# Designing an antibody Fv against a Phytophthora protein

The target was an Exodeoxyribonuclease X-like C-terminal domain-containing protein from Phytophthora.

Target sequence: MSNELTFGKYKGTPIEEVYASDPGYCRWMHNQPSLNITENIKIFLHSEFLSNDNSYMMSWDKFKGKTLKQISRMDPNYIDWLRKSEFVIEKCPKLLQELN

Starting heavy (HC) and light (LC) chains, each numbered sequentially: VH: QVQLQQPGTELVKPGASVKLSCKASGYTYTNGTMHWVKQRPGQGLEWIGHILLLFGRANYNEKFKRMATLTVDKSSSTAYMQLSSLTSEDSAVYYCARTDGSIEGTIVYWGQGTSVTVSS VL: EIQMTQTTSSLSASLGDRVTISCRASQDVFNLLNWYQQKPDGTVKLLIYYASSLQSGVPSRFSGSGSGTDYSLTISNLEQEDIATYFCQQSFTIPPTFGGGTKLEIK

All structures and outcomes here are computed predictions, unverified by measurement.

## The HC and LC CDR3 loops

The first candidate changed HC Glu104 to Ile. The glutamate had only grazed target Asp22, Gly24 and Tyr25. The variant was predicted to bind better and became the working design. The isoleucine packed against target Gly24, Tyr25 and Trp28, although LC Phe30 lost its backbone hydrogen bond to that tryptophan. A nonpolar side chain probably suited the aromatic patch better than an acid placed near target Asp22.

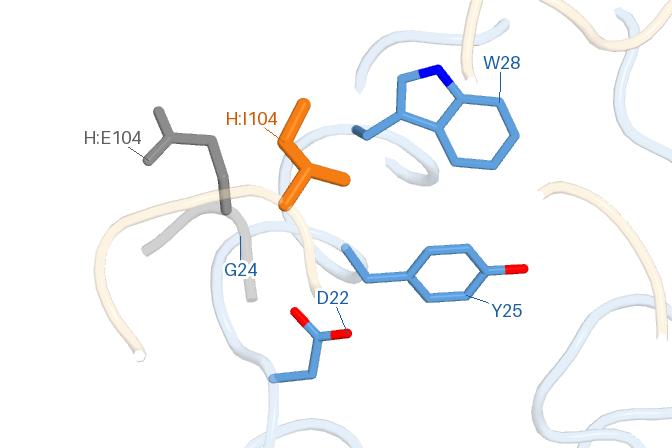
HC Glu104 to Ile beside target Asp22, Gly24, Tyr25 and Trp28, with the old side chain gray, the new one orange and target residues blue. Throughout, dashed lines are the polar contacts of just the one model drawn; a bond that most other predictions lack is treated as absent in the text.

LC Pro96 to Leu replaced a residue with no consistent target contact. This was likely an improvement, and it was kept. The leucine lay against target Lys9, while HC Asn59 lost a hydrogen bond to target Thr13. Leucine's longer reach may have let it cover the lysine's hydrocarbon stem.

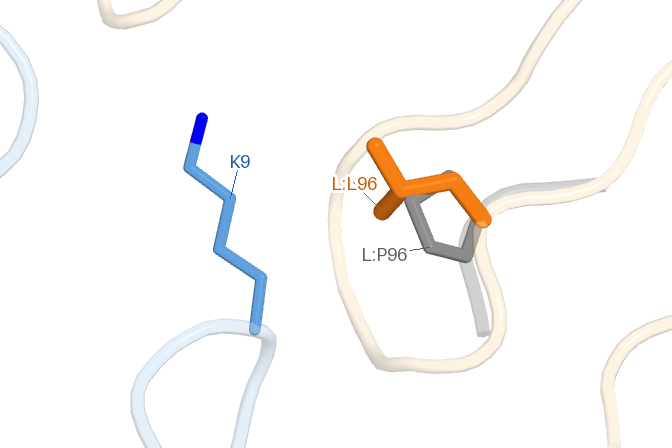
LC Pro96 to Leu near target Lys9, with the old binder laid onto the new pose.

HC Ile103 to Tyr enlarged a residue that had brushed target Asp22. Once this mutation was made, the predicted interaction was severely undermined, and it was dropped. The variant could not be placed reliably on the target, so no contacts explained the loss.

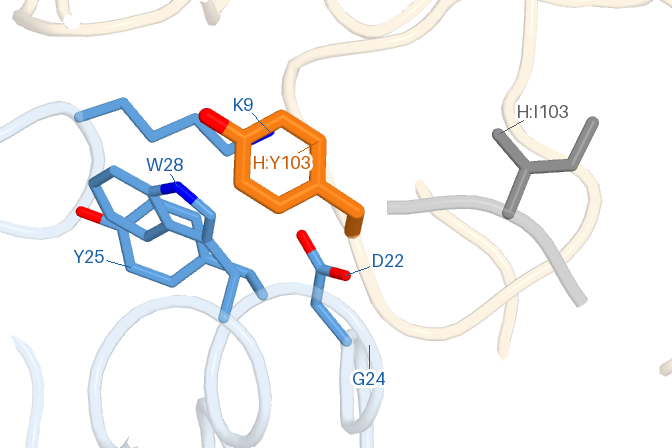
HC Ile103 to Tyr, laid onto the earlier pose near target Lys9, Asp22, Gly24, Tyr25 and Trp28.

The next candidate paired HC Thr99 to Val with HC Gly105 to Thr. The original threonine had no persistent contact, while the glycine backbone hydrogen-bonded to target Lys9 and Asp22. With both introduced, the antibody became a far weaker predicted binder, and neither was kept. No dependable binding arrangement emerged. A branched side chain at HC 105 may have crowded a close fit, but neither mutation was tried alone.

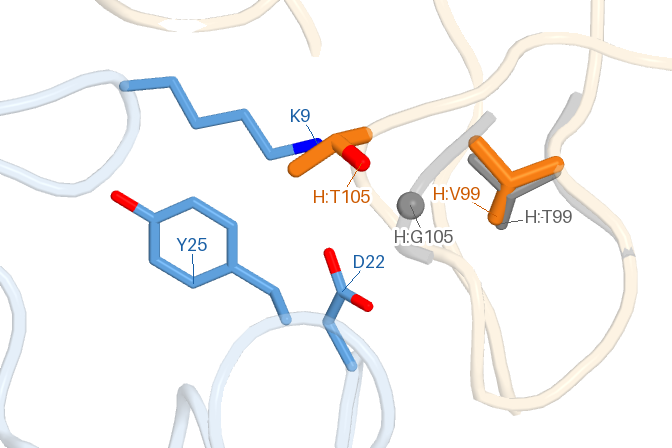
HC Gly105 to Thr and HC Thr99 to Val, laid onto the earlier pose near target Lys9, Asp22 and Tyr25.

LC Ser91 to Asp came with LC Thr93 to Ile. The serine had skimmed target Lys9, and the threonine had rested on target Gly8. Next to the working design, this variant was expected to bind better, and both mutations were carried forward. The aspartate packed against target Lys9 and formed a salt bridge with it. The isoleucine only grazed target Gly8 and Lys9, and LC Leu96 lost its packing on the lysine. Charge pairing was the most plausible benefit, though it was not isolated.

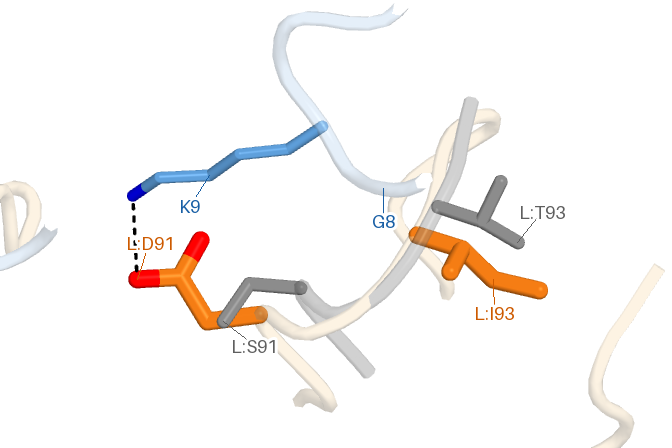
LC Ser91 to Asp and LC Thr93 to Ile beside target Gly8 and Lys9.

Another candidate combined HC Thr99 to Gln, HC Ile103 to Tyr, HC Gly105 to Ser and HC Thr106 to Ala. Neither threonine had held a contact, the isoleucine had brushed target Asp22, and the glycine backbone had bonded to target Lys9 and Asp22. For this variant, predicted binding improved, making it the working design.

HC Gln99 hydrogen-bonded to the backbone of target Ser21 and leaned on target Asp22. HC Tyr103 packed against target Pro23, Arg27 and Phe49 and hydrogen-bonded to target Asn52. HC Ser105 bonded to target Lys9 and Asp22 while fitting against target Gly24 and Tyr25, and HC Ala106 made no lasting contact. Among other shifts, LC Leu96 regained target Lys9 and HC Ile104 lost its packing on target Gly24. The tyrosine had fared badly alone, so its new neighbors probably helped the loop accommodate it. No single mutation could be credited.

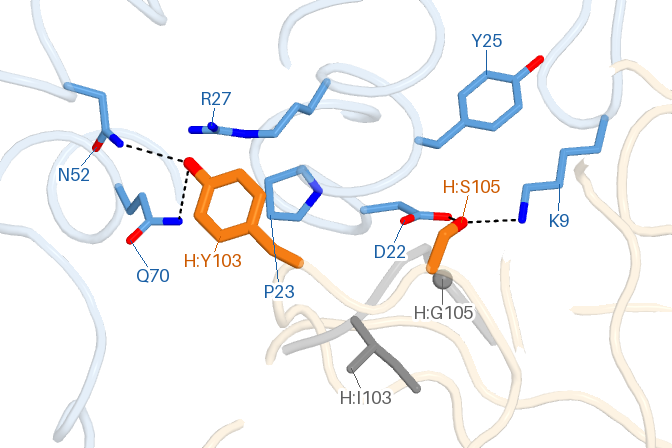
HC Ile103 to Tyr and HC Gly105 to Ser among target Lys9, Asp22, Pro23, Tyr25, Arg27 and Asn52.

HC Tyr103 to Ile then removed the side chain touching target Pro23, Arg27, Phe49 and Asn52. The prediction for this variant was about the same binding, so the tyrosine stayed. The isoleucine scarcely reached target Gly24, and HC Gln99 gained a hydrogen bond to target Asp22. The tyrosine's contacts apparently added little, suggesting that the preceding gain lay among its companion mutations.

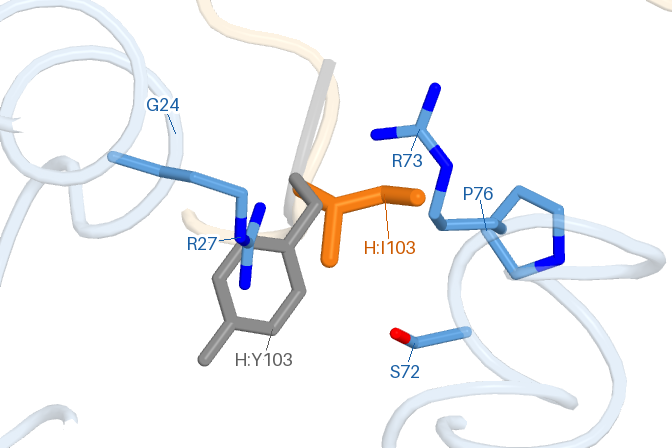
HC Tyr103 to Ile with target Gly24, Arg27, Ser72, Arg73 and Pro76, the old binder laid onto the new pose.

## The loops around target Ser21, Tyr25 and Trp28

HC Thr33 to Ala, HC Ser105 to Val, LC Phe30 to Trp and LC Leu96 to Gly came together. The threonine had grazed target Tyr10 and Ser21, and the serine had bonded to target Lys9 and Asp22. The phenylalanine had lain against target Trp28 and Leu35, and the leucine against target Lys9. The set was likely a large setback and was discarded.

The antibody shifted on the target. LC Trp30 reached target Trp28, Ser34 and Leu35, but HC Val105 merely brushed target Lys9, and neither HC Ala33 nor LC Gly96 held a contact. Losing both a hydroxyl and nonpolar cover around the lysine may have contributed.

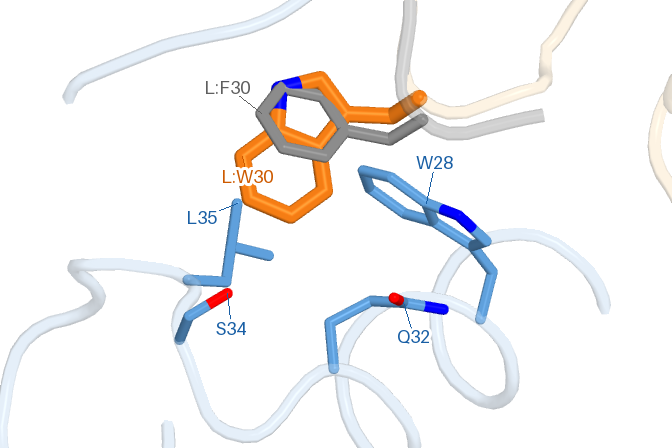
LC Phe30 to Trp beside target Trp28, Gln32, Ser34 and Leu35.

The following candidate carried HC Gly32 to Asn, HC Ser102 to Thr, HC Tyr103 to Asp and LC Leu32 to Phe. The glycine had lightly touched target Ser21, and the serine target Pro23, Gly24 and Lys66. The tyrosine had covered the patch around target Arg27, and the leucine had met target Tyr25 and Trp28. Once these mutations were made, the modelled interaction weakened, and they were set aside.

HC Asp103 formed a salt bridge with target Arg27, and HC Thr102 made a backbone hydrogen bond with target Gly24. HC Asn32 and LC Phe32 kept their predecessors' partners. However, HC Gln99 lost its bond to target Ser21, and LC Phe30 its bond to target Trp28. The new polar contacts may not have repaid these rearrangements and the cost of shedding water.

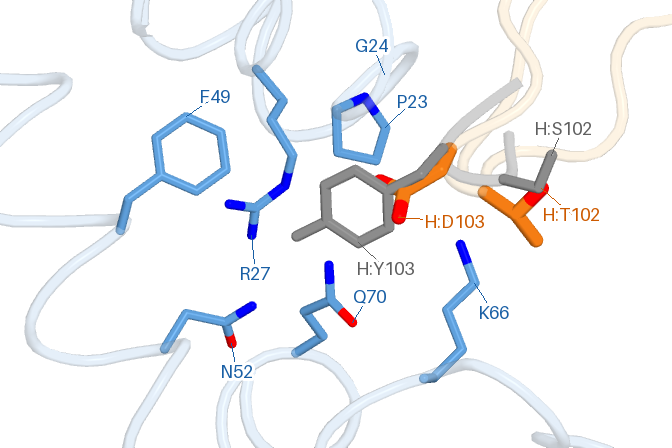
HC Tyr103 to Asp and HC Ser102 to Thr near target Pro23, Gly24, Arg27, Phe49, Asn52 and Lys66.

## Target Tyr10 and the other aromatic contacts

HC Asn59 to Phe altered a CDR2 residue in glancing contact with target Lys9, Tyr10 and Thr13. With it introduced, the antibody was predicted to be neither a tighter nor a weaker binder, and the working design stood. The ring settled on target Tyr10 and hydrogen bonds to target Lys66 appeared elsewhere, but HC Leu52 lost its packing on target Glu17. These changes may have cancelled out.

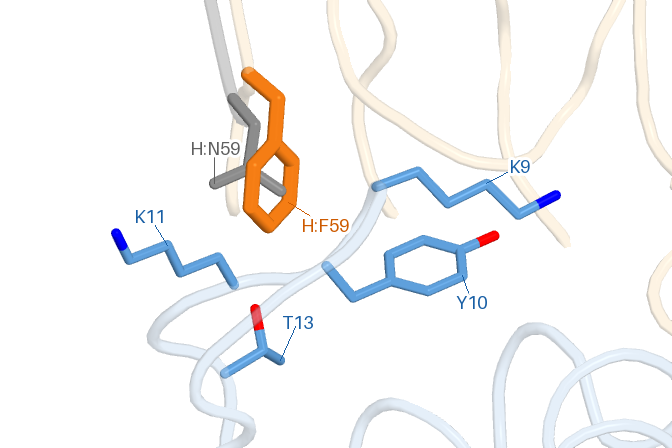
HC Asn59 to Phe beside target Lys9, Tyr10, Lys11 and Thr13.

LC Leu32 to Ile reshaped a CDR1 side chain lying against target Tyr25 and Trp28. Next to the working design, the variant was computed to bind equally well, so leucine remained. Isoleucine kept both partners, while LC Tyr50 traded a hydrogen bond to target Gly24 for packing on target Trp28. Either isomer seemed to supply enough nonpolar surface.

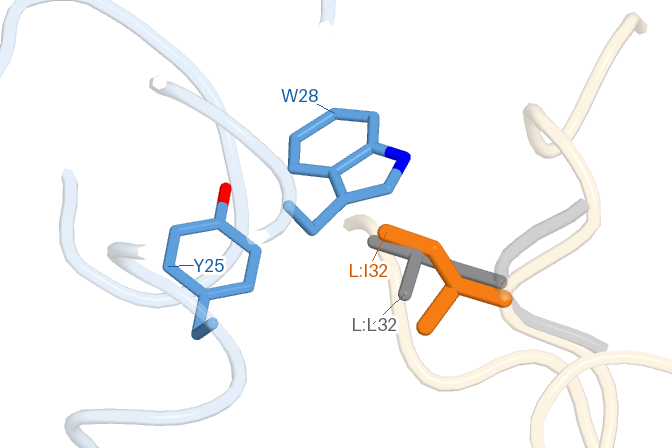
LC Leu32 to Ile beside target Tyr25 and Trp28.

Next came HC His50 to Leu, HC Ser105 to Gln, LC Phe30 to Trp and LC Phe92 to Asp. The histidine had touched target Tyr10, and the serine had bridged target Lys9 and Asp22. Both phenylalanines had packed against target Trp28, with LC Phe30 also reaching target Leu35 and LC Phe92 target Phe7. For this variant, predicted binding deteriorated sharply, and it was dropped.

HC Leu50 still met target Tyr10, but HC Gln105 retained only target Gly24, and LC Trp30 only target Trp28. LC Asp92 preserved a backbone bond to target Lys9 without the aromatic packing. Losing that packing and the serine's bonds plausibly hurt, in unknown shares.

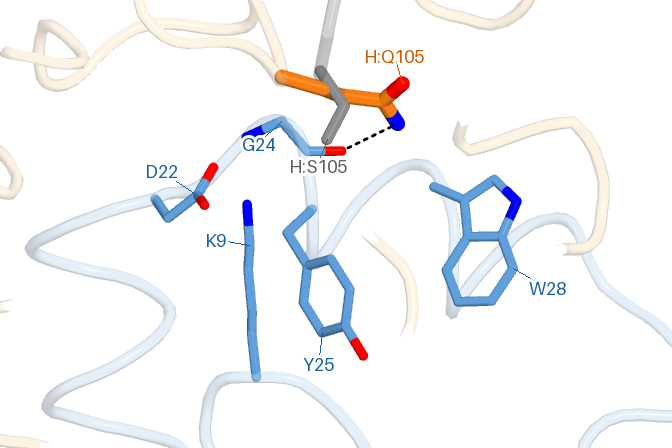
HC Ser105 to Gln among target Lys9, Asp22, Gly24, Tyr25 and Trp28.

## Around target Lys9 and Pro23

HC Ser102 to Trp and HC Tyr103 to Gln were combined with LC Leu32 to Tyr and LC Asp91 to Trp. The serine had skimmed target Pro23, Gly24 and Lys66, and the tyrosine had covered target Pro23, Arg27 and Phe49. The leucine had met target Tyr25 and Trp28, and the aspartate had paired with target Lys9. The prediction here was far worse binding, and nothing was retained. Without a trustworthy bound structure, the cause stayed uncertain, though added bulk and removal of the lysine's charge partner were both plausible.

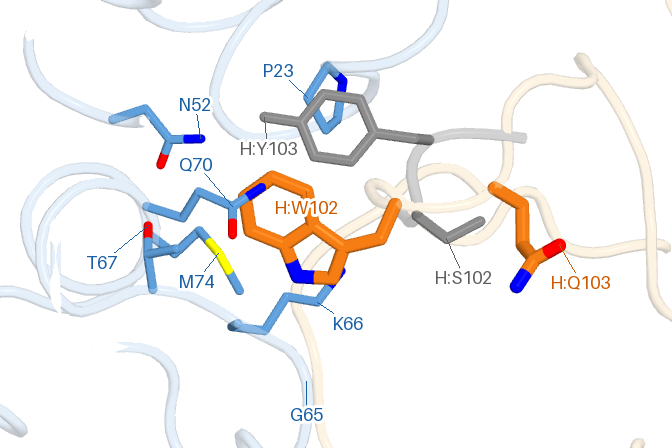
HC Tyr103 to Gln and HC Ser102 to Trp, laid onto the earlier pose near target Pro23, Asn52, Lys66 and Gln70.

HC His50 to Tyr exchanged the CDR2 ring resting on target Tyr10. This was likely a wash, and histidine stayed. The new tyrosine kept that contact and hydrogen-bonded to the backbone of target Lys9. HC Leu52 lost its packing on target Glu17 and Ser21, perhaps offsetting the gain.

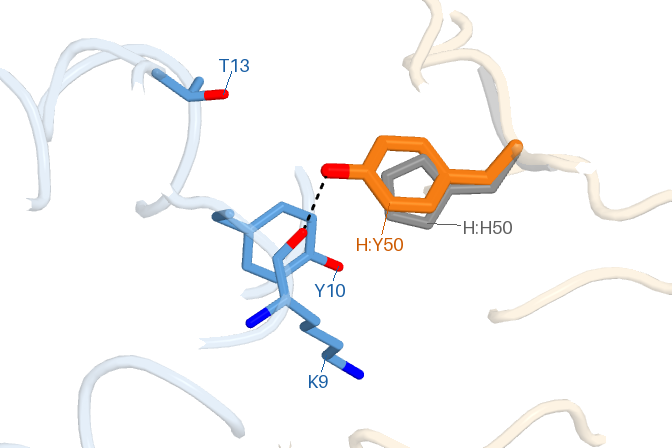
HC His50 to Tyr beside target Lys9, Tyr10 and Thr13.

HC Tyr103 to Asn shortened the side chain that reached target Pro23, Arg27, Phe49 and Asn52. Once it was made, the predicted interaction was about as strong as before, and the working design was unchanged. The asparagine only grazed target Gly24, while HC Gly32 gained a backbone hydrogen bond with target Ser21. As with isoleucine, the ring appeared dispensable.

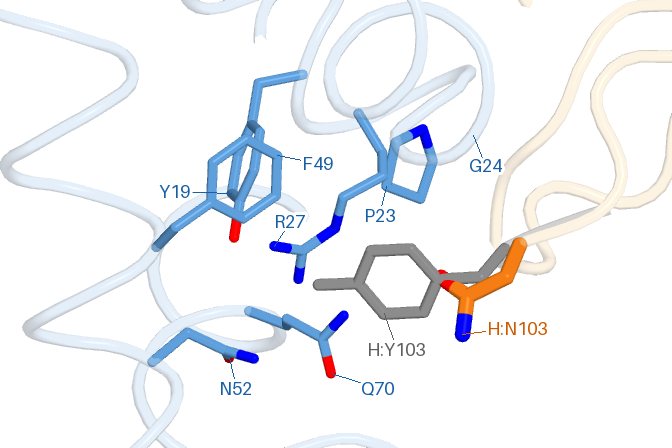
HC Tyr103 to Asn near target Pro23, Gly24, Arg27, Phe49 and Asn52.

## The whole interface

The best design was the sixth candidate. Its HC carried Thr99 to Gln, Ile103 to Tyr, Glu104 to Ile, Gly105 to Ser and Thr106 to Ala. Its LC carried Ser91 to Asp, Thr93 to Ile and Pro96 to Leu. It was predicted to bind far better than the start, with a confidently modelled interface.

Final sequences: VH: QVQLQQPGTELVKPGASVKLSCKASGYTYTNGTMHWVKQRPGQGLEWIGHILLLFGRANYNEKFKRMATLTVDKSSSTAYMQLSSLTSEDSAVYYCARQDGSYISAIVYWGQGTSVTVSS VL: EIQMTQTTSSLSASLGDRVTISCRASQDVFNLLNWYQQKPDGTVKLLIYYASSLQSGVPSRFSGSGSGTDYSLTISNLEQEDIATYFCQQDFIIPLTFGGGTKLEIK

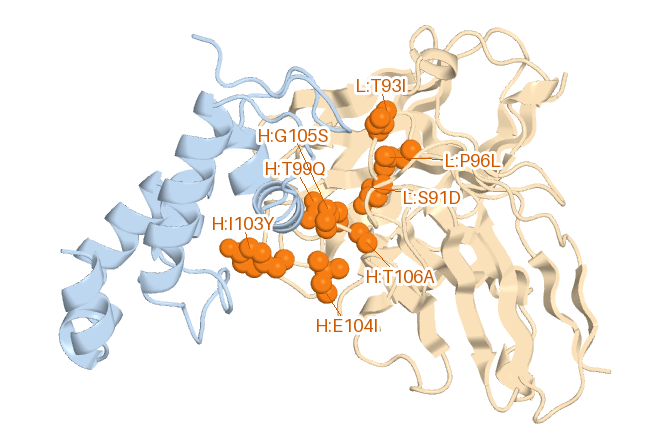
The final complex, with the target pale blue, the binder pale orange and side chains that differ from the start as orange spheres.

The predictions favored surrounding target Lys9 with an acid at LC 91, nonpolar side chains at LC 94 and 96, and a small hydrogen-bonding serine at HC 105 that also reached target Asp22. Nearby, HC Gln99 engaged the backbone of target Ser21. Around target Tyr25 and Trp28, they favored nonpolar residues: phenylalanine at LC 30 and 92, leucine or isoleucine at LC 32, and isoleucine over glutamate at HC 104, although the last was not among the final design's main contacts. Only the gains at HC 104 and LC 96 came from single mutations.

HC Leu52, Phe55 and Arg57 supplied packing and a salt bridge at target Glu17 but were never varied. New aromatic side chains at HC 50 or 59 offered no predicted advantage, and HC 103 accepted tyrosine, isoleucine or asparagine in the remodelled loop. The predictions argued against tyrosine at HC 103 without its accompanying loop mutations. On the weaker evidence of combined mutations, they also disfavored residues larger than serine at HC 105, removing the ring at LC 92, and stripping target Lys9 of its partners.